A lysine near the end of a strand, its charged tip set among hydrophobic neighbours, is the landmark of this binding site on acylphosphatase from Planctomycetota. The site spreads across strands and an adjoining helix, and the binder is an antibody Fv. All structures and changes in binding here are computed, not measured.

Target sequence: MNIPTVRYVVRFHGEVQGVGFRANALSQSAGLAVRGFVRNESDGSVQLDVVGVERDLRELVARIEASMKPNIDYQETEKLPSEDRPDEFRIRFS

Starting design: VH: EVQLVQSGAEVKKPGSSVKVSCKASGGTFRKLLISWVRQAPGQGLEWMGAILPIRRTTNYAQKFQGRVTITADESTSTAYMELSSLRSEDTAVYYCARSNMMVNSATYWGQGTLVTVSS VL: NFMLTQPHSVSESPGKTVTISCTRSSGSIQYNDVQWYQQRPGSAPTTVIYENDKRPSGVPDRFSGSIDSSSNSASLTISGLKTEDEADYYCQSSERPSYSWIFGGGTKLTVL

Structure prediction before any mutation:
Amino acid sequence: MNIPTVRYVVRFHGEVQGVGFRANALSQSAGLAVRGFVRNESDGSVQLDVVGVERDLRELVARIEASMKPNIDYQETEKLPSEDRPDEFRIRFS
Amino acid sequence: EVQLVQSGAEVKKPGSSVKVSCKASGGTFRKLLISWVRQAPGQGLEWMGAILPIRRTTNYAQKFQGRVTITADESTSTAYMELSSLRSEDTAVYYCARSNMMVNSATYWGQGTLVTVSS
Amino acid sequence: NFMLTQPHSVSESPGKTVTISCTRSSGSIQYNDVQWYQQRPGSAPTTVIYENDKRPSGVPDRFSGSIDSSSNSASLTISGLKTEDEADYYCQSSERPSYSWIFGGGTKLTVL
Repeated sequence: MNIPTVRYVVRFHGEVQGVGFRANALSQSAGLAVRGFVRNESDGSVQLDVVGVERDLRELVARIEASMKPNIDYQETEKLPSEDRPDEFRIRFS
Repeated sequence: EVQLVQSGAEVKKPGSSVKVSCKASGGTFRKLLISWVRQAPGQGLEWMGAILPIRRTTNYAQKFQGRVTITADESTSTAYMELSSLRSEDTAVYYCARSNMMVNSATYWGQGTLVTVSS
Repeated sequence: NFMLTQPHSVSESPGKTVTISCTRSSGSIQYNDVQWYQQRPGSAPTTVIYENDKRPSGVPDRFSGSIDSSSNSASLTISGLKTEDEADYYCQSSERPSYSWIFGGGTKLTVL
């Protein structure tokens, strides 16, 4: 598995906690090879922290935006060097 | 068609200040990133700073820190850029530009405002 | 901070293809999206490419953008050149978390 990967850290702001955002993000990852987590943050935002090929990461973010558009006021995306992670994408609480 | 309409051209004396306005239509103003960019005659584009009204944050290029103030009035959907202590080198066309803080958002530009600094 | 370097000018005949380069001096090109702007004489810039390779609505598909991590550069490619494409072209990238914009020096495209 030597396909180049990248890391996205996306922070979603708005009415994003307590509305099924994280469960929706999991559902939207179907068919995408992404690794990482989605987590509520103490400032009321939701953080998506994922590694994968960039096309899959762009697709995941687009699906989340489309499905949660009424709840998102704005978002911030940081692209970072990839890192090793377990082959899973999950909700994280800490 | 998104529109950014800027205030008209100005002639200023050295040492004075100028305040350029940028009225946005289309989209939700407080969610826009409004950037200010200038272009001296025959020169390239130079970023001055930006404002994101929803976070109440501004950021300025180091070159302009202390001379530039960028503000926004959400009630009129208007951003402002004020440059103080003007010099002849500040003669330029000043542009506002907008983008959303979402992916898939292209930048849109205002028409530009010529500011001439001469004695 | 980084610089973006563009050729000062390029020229090509109508109907042909031109590529304008934009080389990043430090840090990897792949981590900050590249925009391309067209500026005709006397006019404001307009966006022809954003997020490395996307076209805004109304921009013809003969405009394309790409990045190359090995050369640390972005490219704007214009195929089927028309005389109306004659303009200055600027690349731009940003730096986080400040959202500072860095522009290339601009490239004058002449269509002969």

Binder residues carry H: for the heavy chain or L: for the light chain, and target residues have no prefix. Numbering runs sequentially along each chain.

## Variant 1: H:M101I

H:Met101, in CDR-H3, forms a backbone-to-backbone hydrogen bond with Gln75. Does H:M101I leave affinity intact?

No, predicted affinity drops, and the starting design remains the running best. The variant cannot be placed reliably on the target. Isoleucine branches close to the backbone and may disturb that pairing.

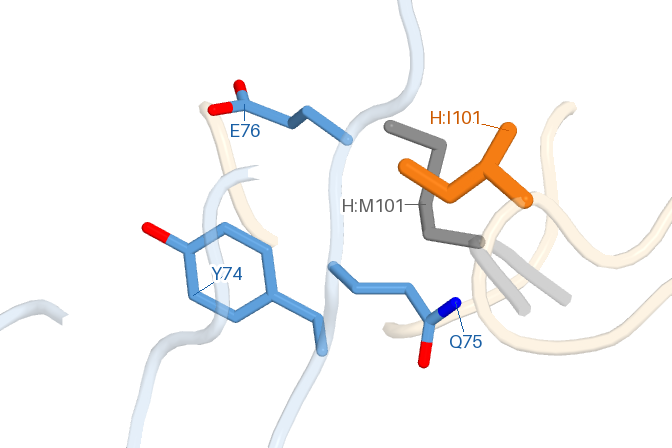
H:M101I beside Tyr74, Gln75 and Glu76, with the old side chain gray, the new one orange and target residues blue. Throughout, dashed lines are the polar contacts of just the one model drawn; the text follows the consensus of the predictions, so the two can differ.

## Variant 2: L:Y99R

L:Tyr99, in CDR-L3, hydrogen-bonds to Glu76. Will L:Y99R let the binder engage the target more strongly?

Yes, modelled binding strengthens, and this becomes the running best. The arginine only grazes Glu76 and Thr77, though its positive charge may suit this acidic stretch. Elsewhere, H:Lys31 gains a hydrogen bond to the Ile72 backbone, while H:Met102 loses its packing against Glu65.

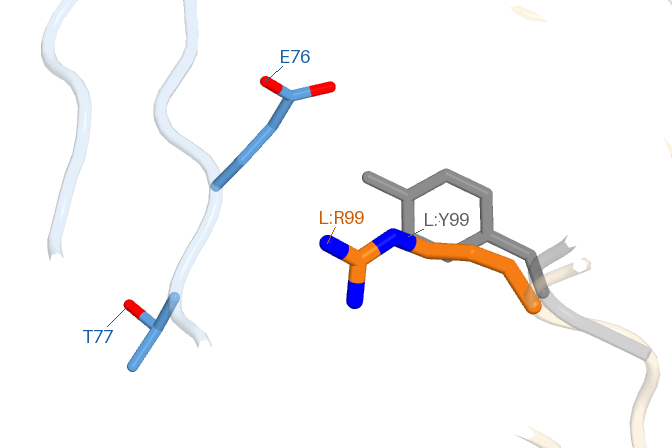
L:Y99R beside Glu76 and Thr77.

## Variant 3: L:Y31R

L:Tyr31, in CDR-L1, rests against Val6, Lys79, Leu80 and Pro81. Should you prioritize L:Y31R when choosing binders to make?

No, predicted binding falls sharply. No dependable bound structure emerges, but arginine probably fits poorly on a largely hydrophobic patch beside the positive Lys79.

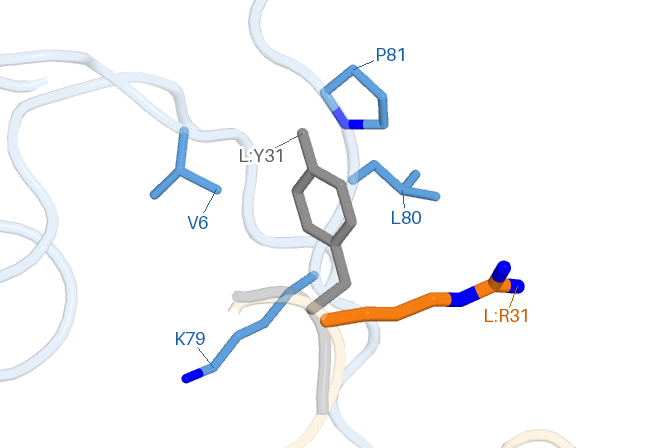
L:Y31R overlaid on the earlier pose, with Val6, Lys79, Leu80 and Pro81.

## Variant 4: H:N104H

H:Asn104, in CDR-H3, has no consistent contact with the target. Does H:N104H preserve affinity?

No, computed affinity declines. The histidine just brushes Glu65, and neighbouring H:Val103 stops packing against that residue. The larger ring may crowd the loop.

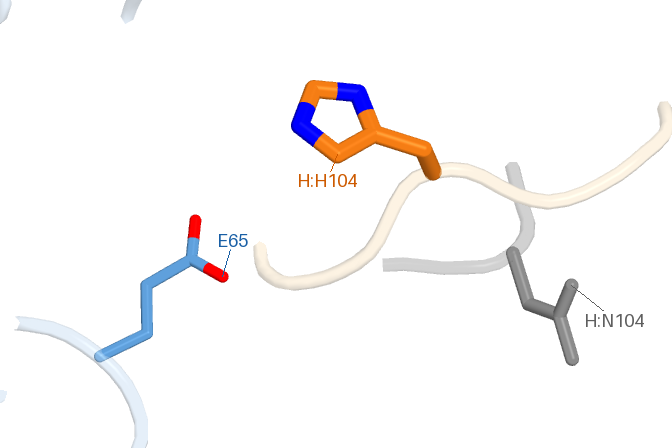
H:N104H near Glu65, with the old binder overlaid on the new pose.

## Variant 5: L:Y31V

L:Y31V puts a small, branched hydrophobic residue where tyrosine covers Val6 and Lys79 through Pro81. Will the binder hold on more strongly?

No, it is predicted to bind far more weakly. Its placement is uncertain, but valine is plausibly too short to span the patch as the ring does.

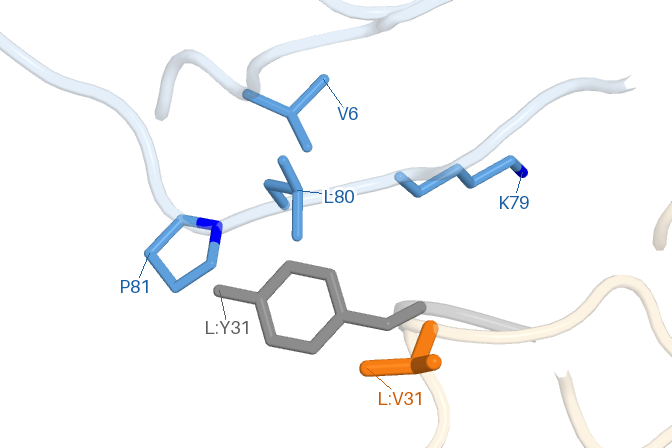
L:Y31V overlaid on the earlier pose, with Val6, Lys79, Leu80 and Pro81.

## Variant 6: L:Y31Q

L:Y31Q offers the same patch a neutral, flexible amide in place of the tyrosine. Does it deserve priority?

No, expected binding falls steeply, and no trustworthy pose is found. Glutamine can hydrogen-bond as tyrosine can, but it lacks the broad, flat face that this surface seems to favor.

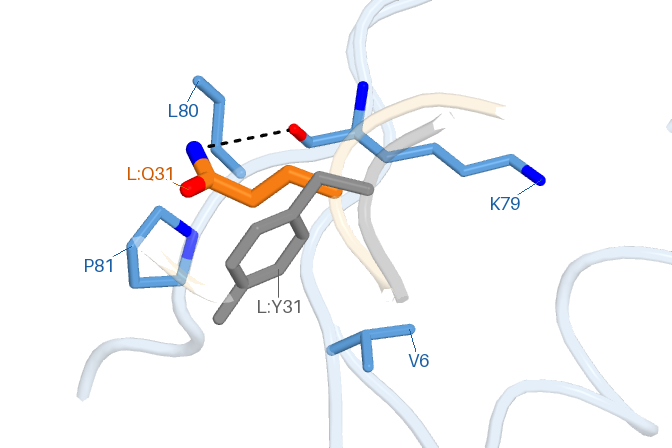
L:Y31Q beside Val6, Lys79, Leu80 and Pro81.

## Variant 7: L:D33N

L:Asp33, in CDR-L1, forms a salt bridge with Lys79 but also lies near the like-charged Glu54. Does removing its charge with L:D33N leave affinity intact?

No, predicted affinity drops. Asparagine makes a hydrogen bond to Lys79, L:Arg99 gains a salt bridge with Glu76, and H:Lys31 loses its bond to Ile72. The Lys79 salt bridge appears to be worth more than relief from Glu54 repulsion.

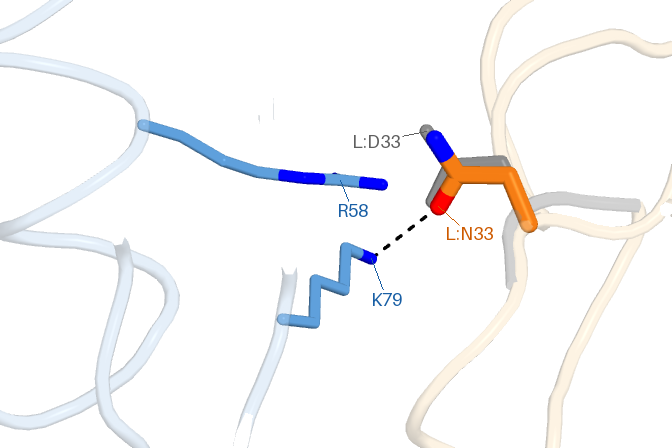
L:D33N beside Arg58 and Lys79.

## Variant 8: H:M102T/L:Q30E/L:N52D

H:Met102 in CDR-H3 lies against Lys69 and Ile72. L:Gln30 in CDR-L1 skims Lys79, and L:Asn52 in CDR-L2 skims Arg58 and Lys79. Will H:M102T/L:Q30E/L:N52D tighten binding?

No, modelled binding is much weaker, with no reliable pose to inspect. Lost methionine packing or crowded negative charges could be responsible, but these effects cannot be separated.

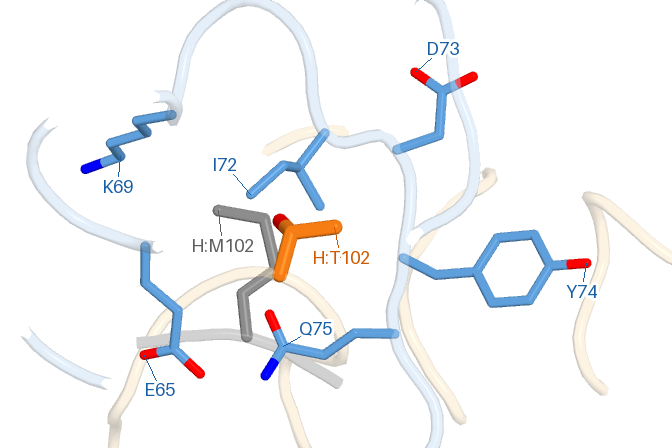
H:M102T overlaid on the earlier pose, near Glu65, Lys69, Ile72 and Gln75.

## Variant 9: H:V103L/L:K54F

H:Val103 in CDR-H3 presses against Glu65, while L:Lys54 in CDR-L2 makes no lasting contact. Should you prioritize H:V103L/L:K54F?

Yes, predicted binding rises, and both substitutions join the running best. Leucine reaches Val61 and Thr77, and its backbone hydrogen-bonds to Glu65. Phenylalanine lies against Arg58. Either better filling between helix and strand or an aromatic face beside arginine could explain the gain.

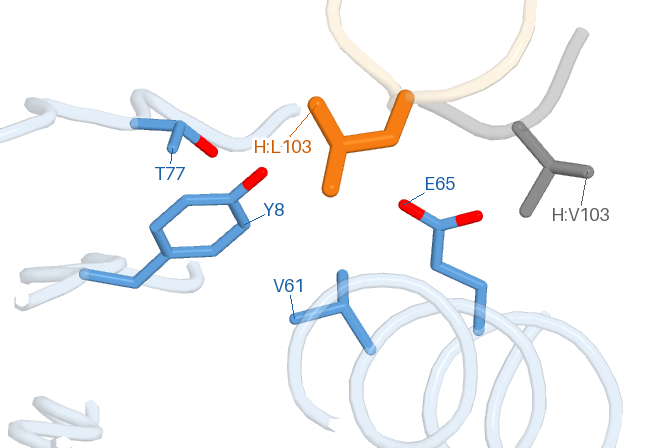
H:V103L among Tyr8, Val61, Glu65 and Thr77, with the old binder overlaid on the new pose.

## Variant 10: L:Y31L/L:E51Y/L:N52V

L:Tyr31 still covers the patch around Pro81. In CDR-L2, the L:Glu51 backbone hydrogen-bonds to Arg58, and L:Asn52 grazes Lys79. Does affinity survive L:Y31L/L:E51Y/L:N52V?

No, computed affinity plunges, and the bound arrangement is uncertain. Losing the ring fits the earlier results at L:Tyr31, although the other two substitutions may contribute.

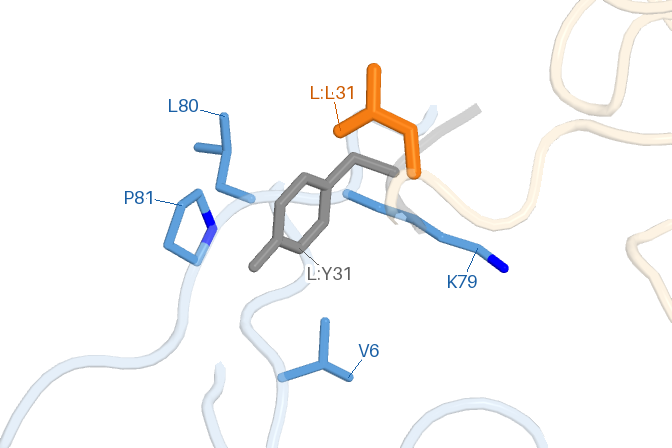
L:Y31L overlaid on the earlier pose, with Val6, Lys79, Leu80 and Pro81.

## Variant 11: H:N100A

H:Asn100, in CDR-H3, has no stable partner on the target. Will H:N100A let the binder engage more strongly?

Yes, it is predicted to, and the alanine is carried forward. It has no stable partner either, so contacts do not explain the gain. An effect on loop shape is one possibility.

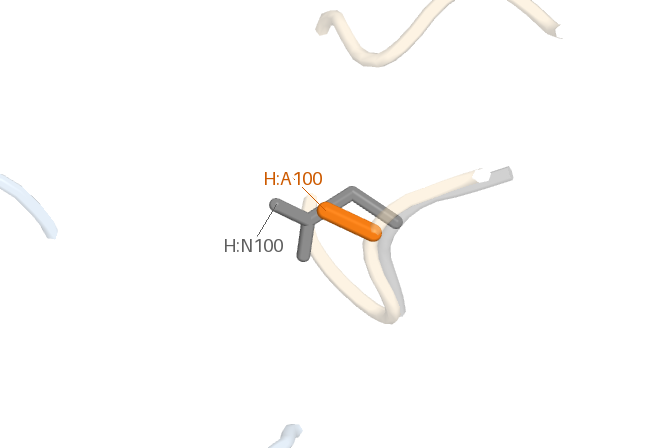
H:N100A, with no target residue close enough to draw.

## Variant 12: H:I54K/H:M101I/L:Y31F

H:Ile54 in CDR-H2 touches Asp73, H:Met101 rests on Tyr74 and pairs with the Gln75 backbone, and L:Tyr31 covers its usual patch. Is H:I54K/H:M101I/L:Y31F one to prioritize?

No, expected binding falls sharply. Lysine adds a salt bridge with Asp73, and phenylalanine keeps the tyrosine's packing. Isoleucine still touches Tyr74 but loses the backbone bond, while H:Leu103 gains contact with Arg58. H:M101I is a suspect because it is unfavorable alone, but it may not account for the whole loss.

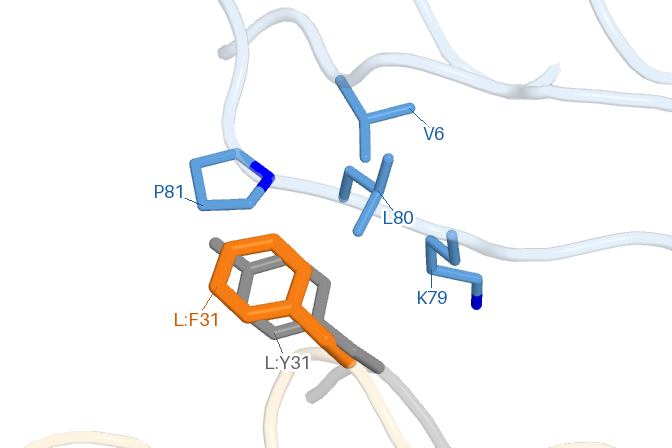
L:Y31F beside Val6, Lys79, Leu80 and Pro81.

## Variant 13: H:K31R/H:M102G/L:F54Y

H:Lys31 in CDR-H1 bonds to the Ile72 backbone and touches Asp73. H:Met102 now lies against Glu65 and Gln75, and L:Phe54 against Arg58. Does H:K31R/H:M102G/L:F54Y leave affinity intact?

No, predicted affinity drops greatly. Arginine bonds to the Pro70 backbone and forms a salt bridge with Asp73, and tyrosine adds a hydrogen bond to Arg58. Glycine, however, scarcely reaches Gln75, H:Met101 shifts from Tyr74 to Glu65 and Gln75, and H:Leu103 loses its Val61 packing and Glu65 bond. Disturbed CDR-H3 packing may outweigh the new polar contacts, though no substitution is isolated.

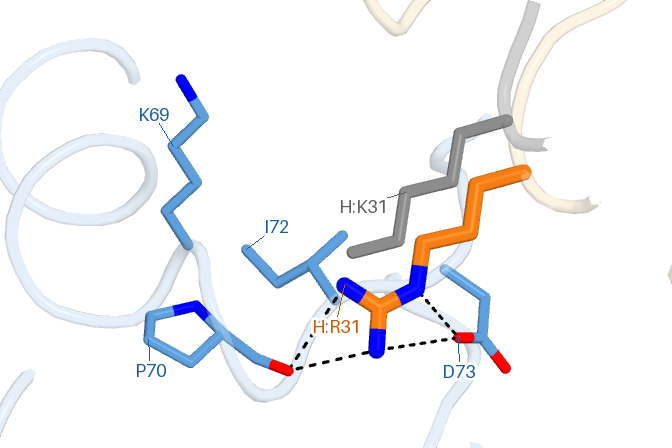
H:K31R beside Lys69, Pro70, Ile72 and Asp73.

## Variant 14: H:M101W

H:M101W puts a bulky indole where methionine touches Tyr74 and pairs with the Gln75 backbone. Will it strengthen binding?

No, modelled binding weakens. Tryptophan packs against both residues, but the backbone hydrogen bond disappears. As with isoleucine, a less adaptable side chain may pull the backbones out of alignment.

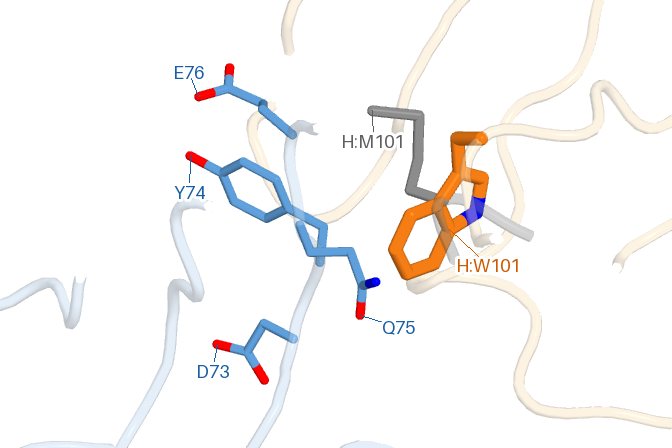
H:M101W beside Asp73, Tyr74, Gln75 and Glu76.

## Variant 15: H:P53V/H:N104G/L:P97S

H:Pro53 in CDR-H2 and L:Pro97 in CDR-L3 make no persistent contacts, while H:Asn104 now hydrogen-bonds to Arg58. Should you prioritize H:P53V/H:N104G/L:P97S?

Yes, predicted binding rises, making this the running best. Valine and serine also lack steady contacts, and glycine only brushes Arg58. Elsewhere, H:Arg30 gains a salt bridge with Asp73, H:Lys31 bonds to the Lys69 backbone, and L:Arg96 to the Lys79 backbone. Together, the substitutions may free the loops to settle more favorably.

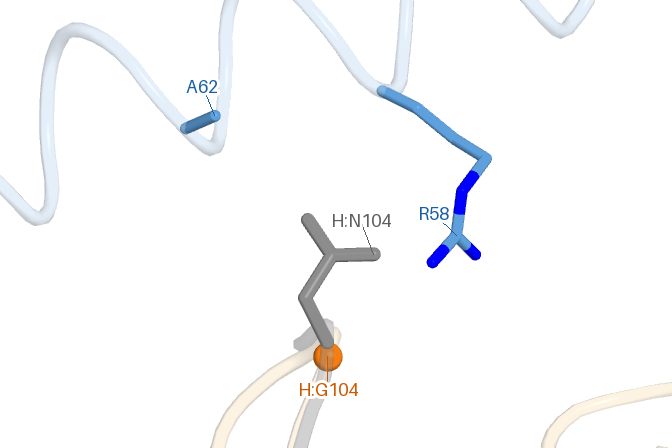
H:N104G beside Arg58 and Ala62.

## What the predictions favor

The overall best design carries H:P53V/H:N100A/H:V103L/H:N104G and L:K54F/L:P97S/L:Y99R. It is predicted to bind far better than the starting design, with a confidently modelled interface.

Final design: VH: EVQLVQSGAEVKKPGSSVKVSCKASGGTFRKLLISWVRQAPGQGLEWMGAILVIRRTTNYAQKFQGRVTITADESTSTAYMELSSLRSEDTAVYYCARSAMMLGSATYWGQGTLVTVSS VL: NFMLTQPHSVSESPGKTVTISCTRSSGSIQYNDVQWYQQRPGSAPTTVIYENDFRPSGVPDRFSGSIDSSSNSASLTISGLKTEDEADYYCQSSERSSRSWIFGGGTKLTVL

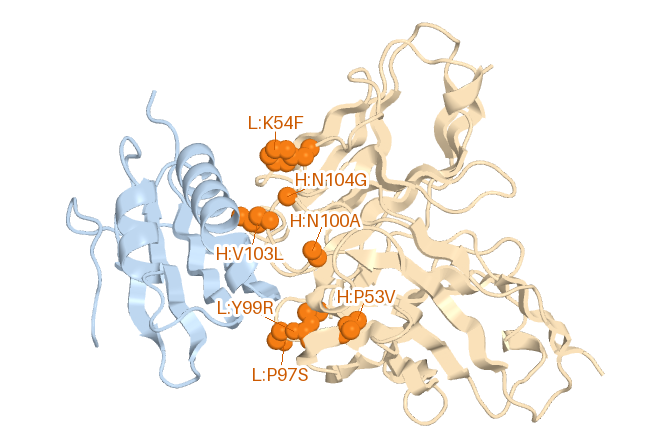
The final complex, with the target pale blue, the binder pale orange and side chains that differ from the start as orange spheres.

The predictions favor an aromatic ring over Val6, Lys79, Leu80 and Pro81, with L:Tyr31 the best-supported choice. In CDR-H3 they favor flexible hydrophobic side chains: H:Met101 on Tyr74 with its backbone paired to Gln75, H:Met102 against Glu65 and Gln75, and H:Leu103 among Tyr8, Val61 and Thr77. Small flanking residues, H:Ala100 and perhaps H:Gly104, appear to suit this loop.

Around that core, the favored charges complement the target. L:Asp33 meets Lys79, and L:Glu51 meets Arg58, with the L:Phe54 ring alongside. H:Arg30, L:Arg99 and L:Arg96 pair with the acidic row of Asp73, Glu76 and Glu78.

The predictions argue against non-aromatic replacements for L:Tyr31, neutralizing L:Asp33, branched or bulky replacements for H:Met101, and histidine in place of H:Asn104. Shortening H:Met102 also looks risky, although it is tested only in combinations. Avoid adding polar contacts at the expense of CDR-H3 packing or its backbone pairing with the target strand.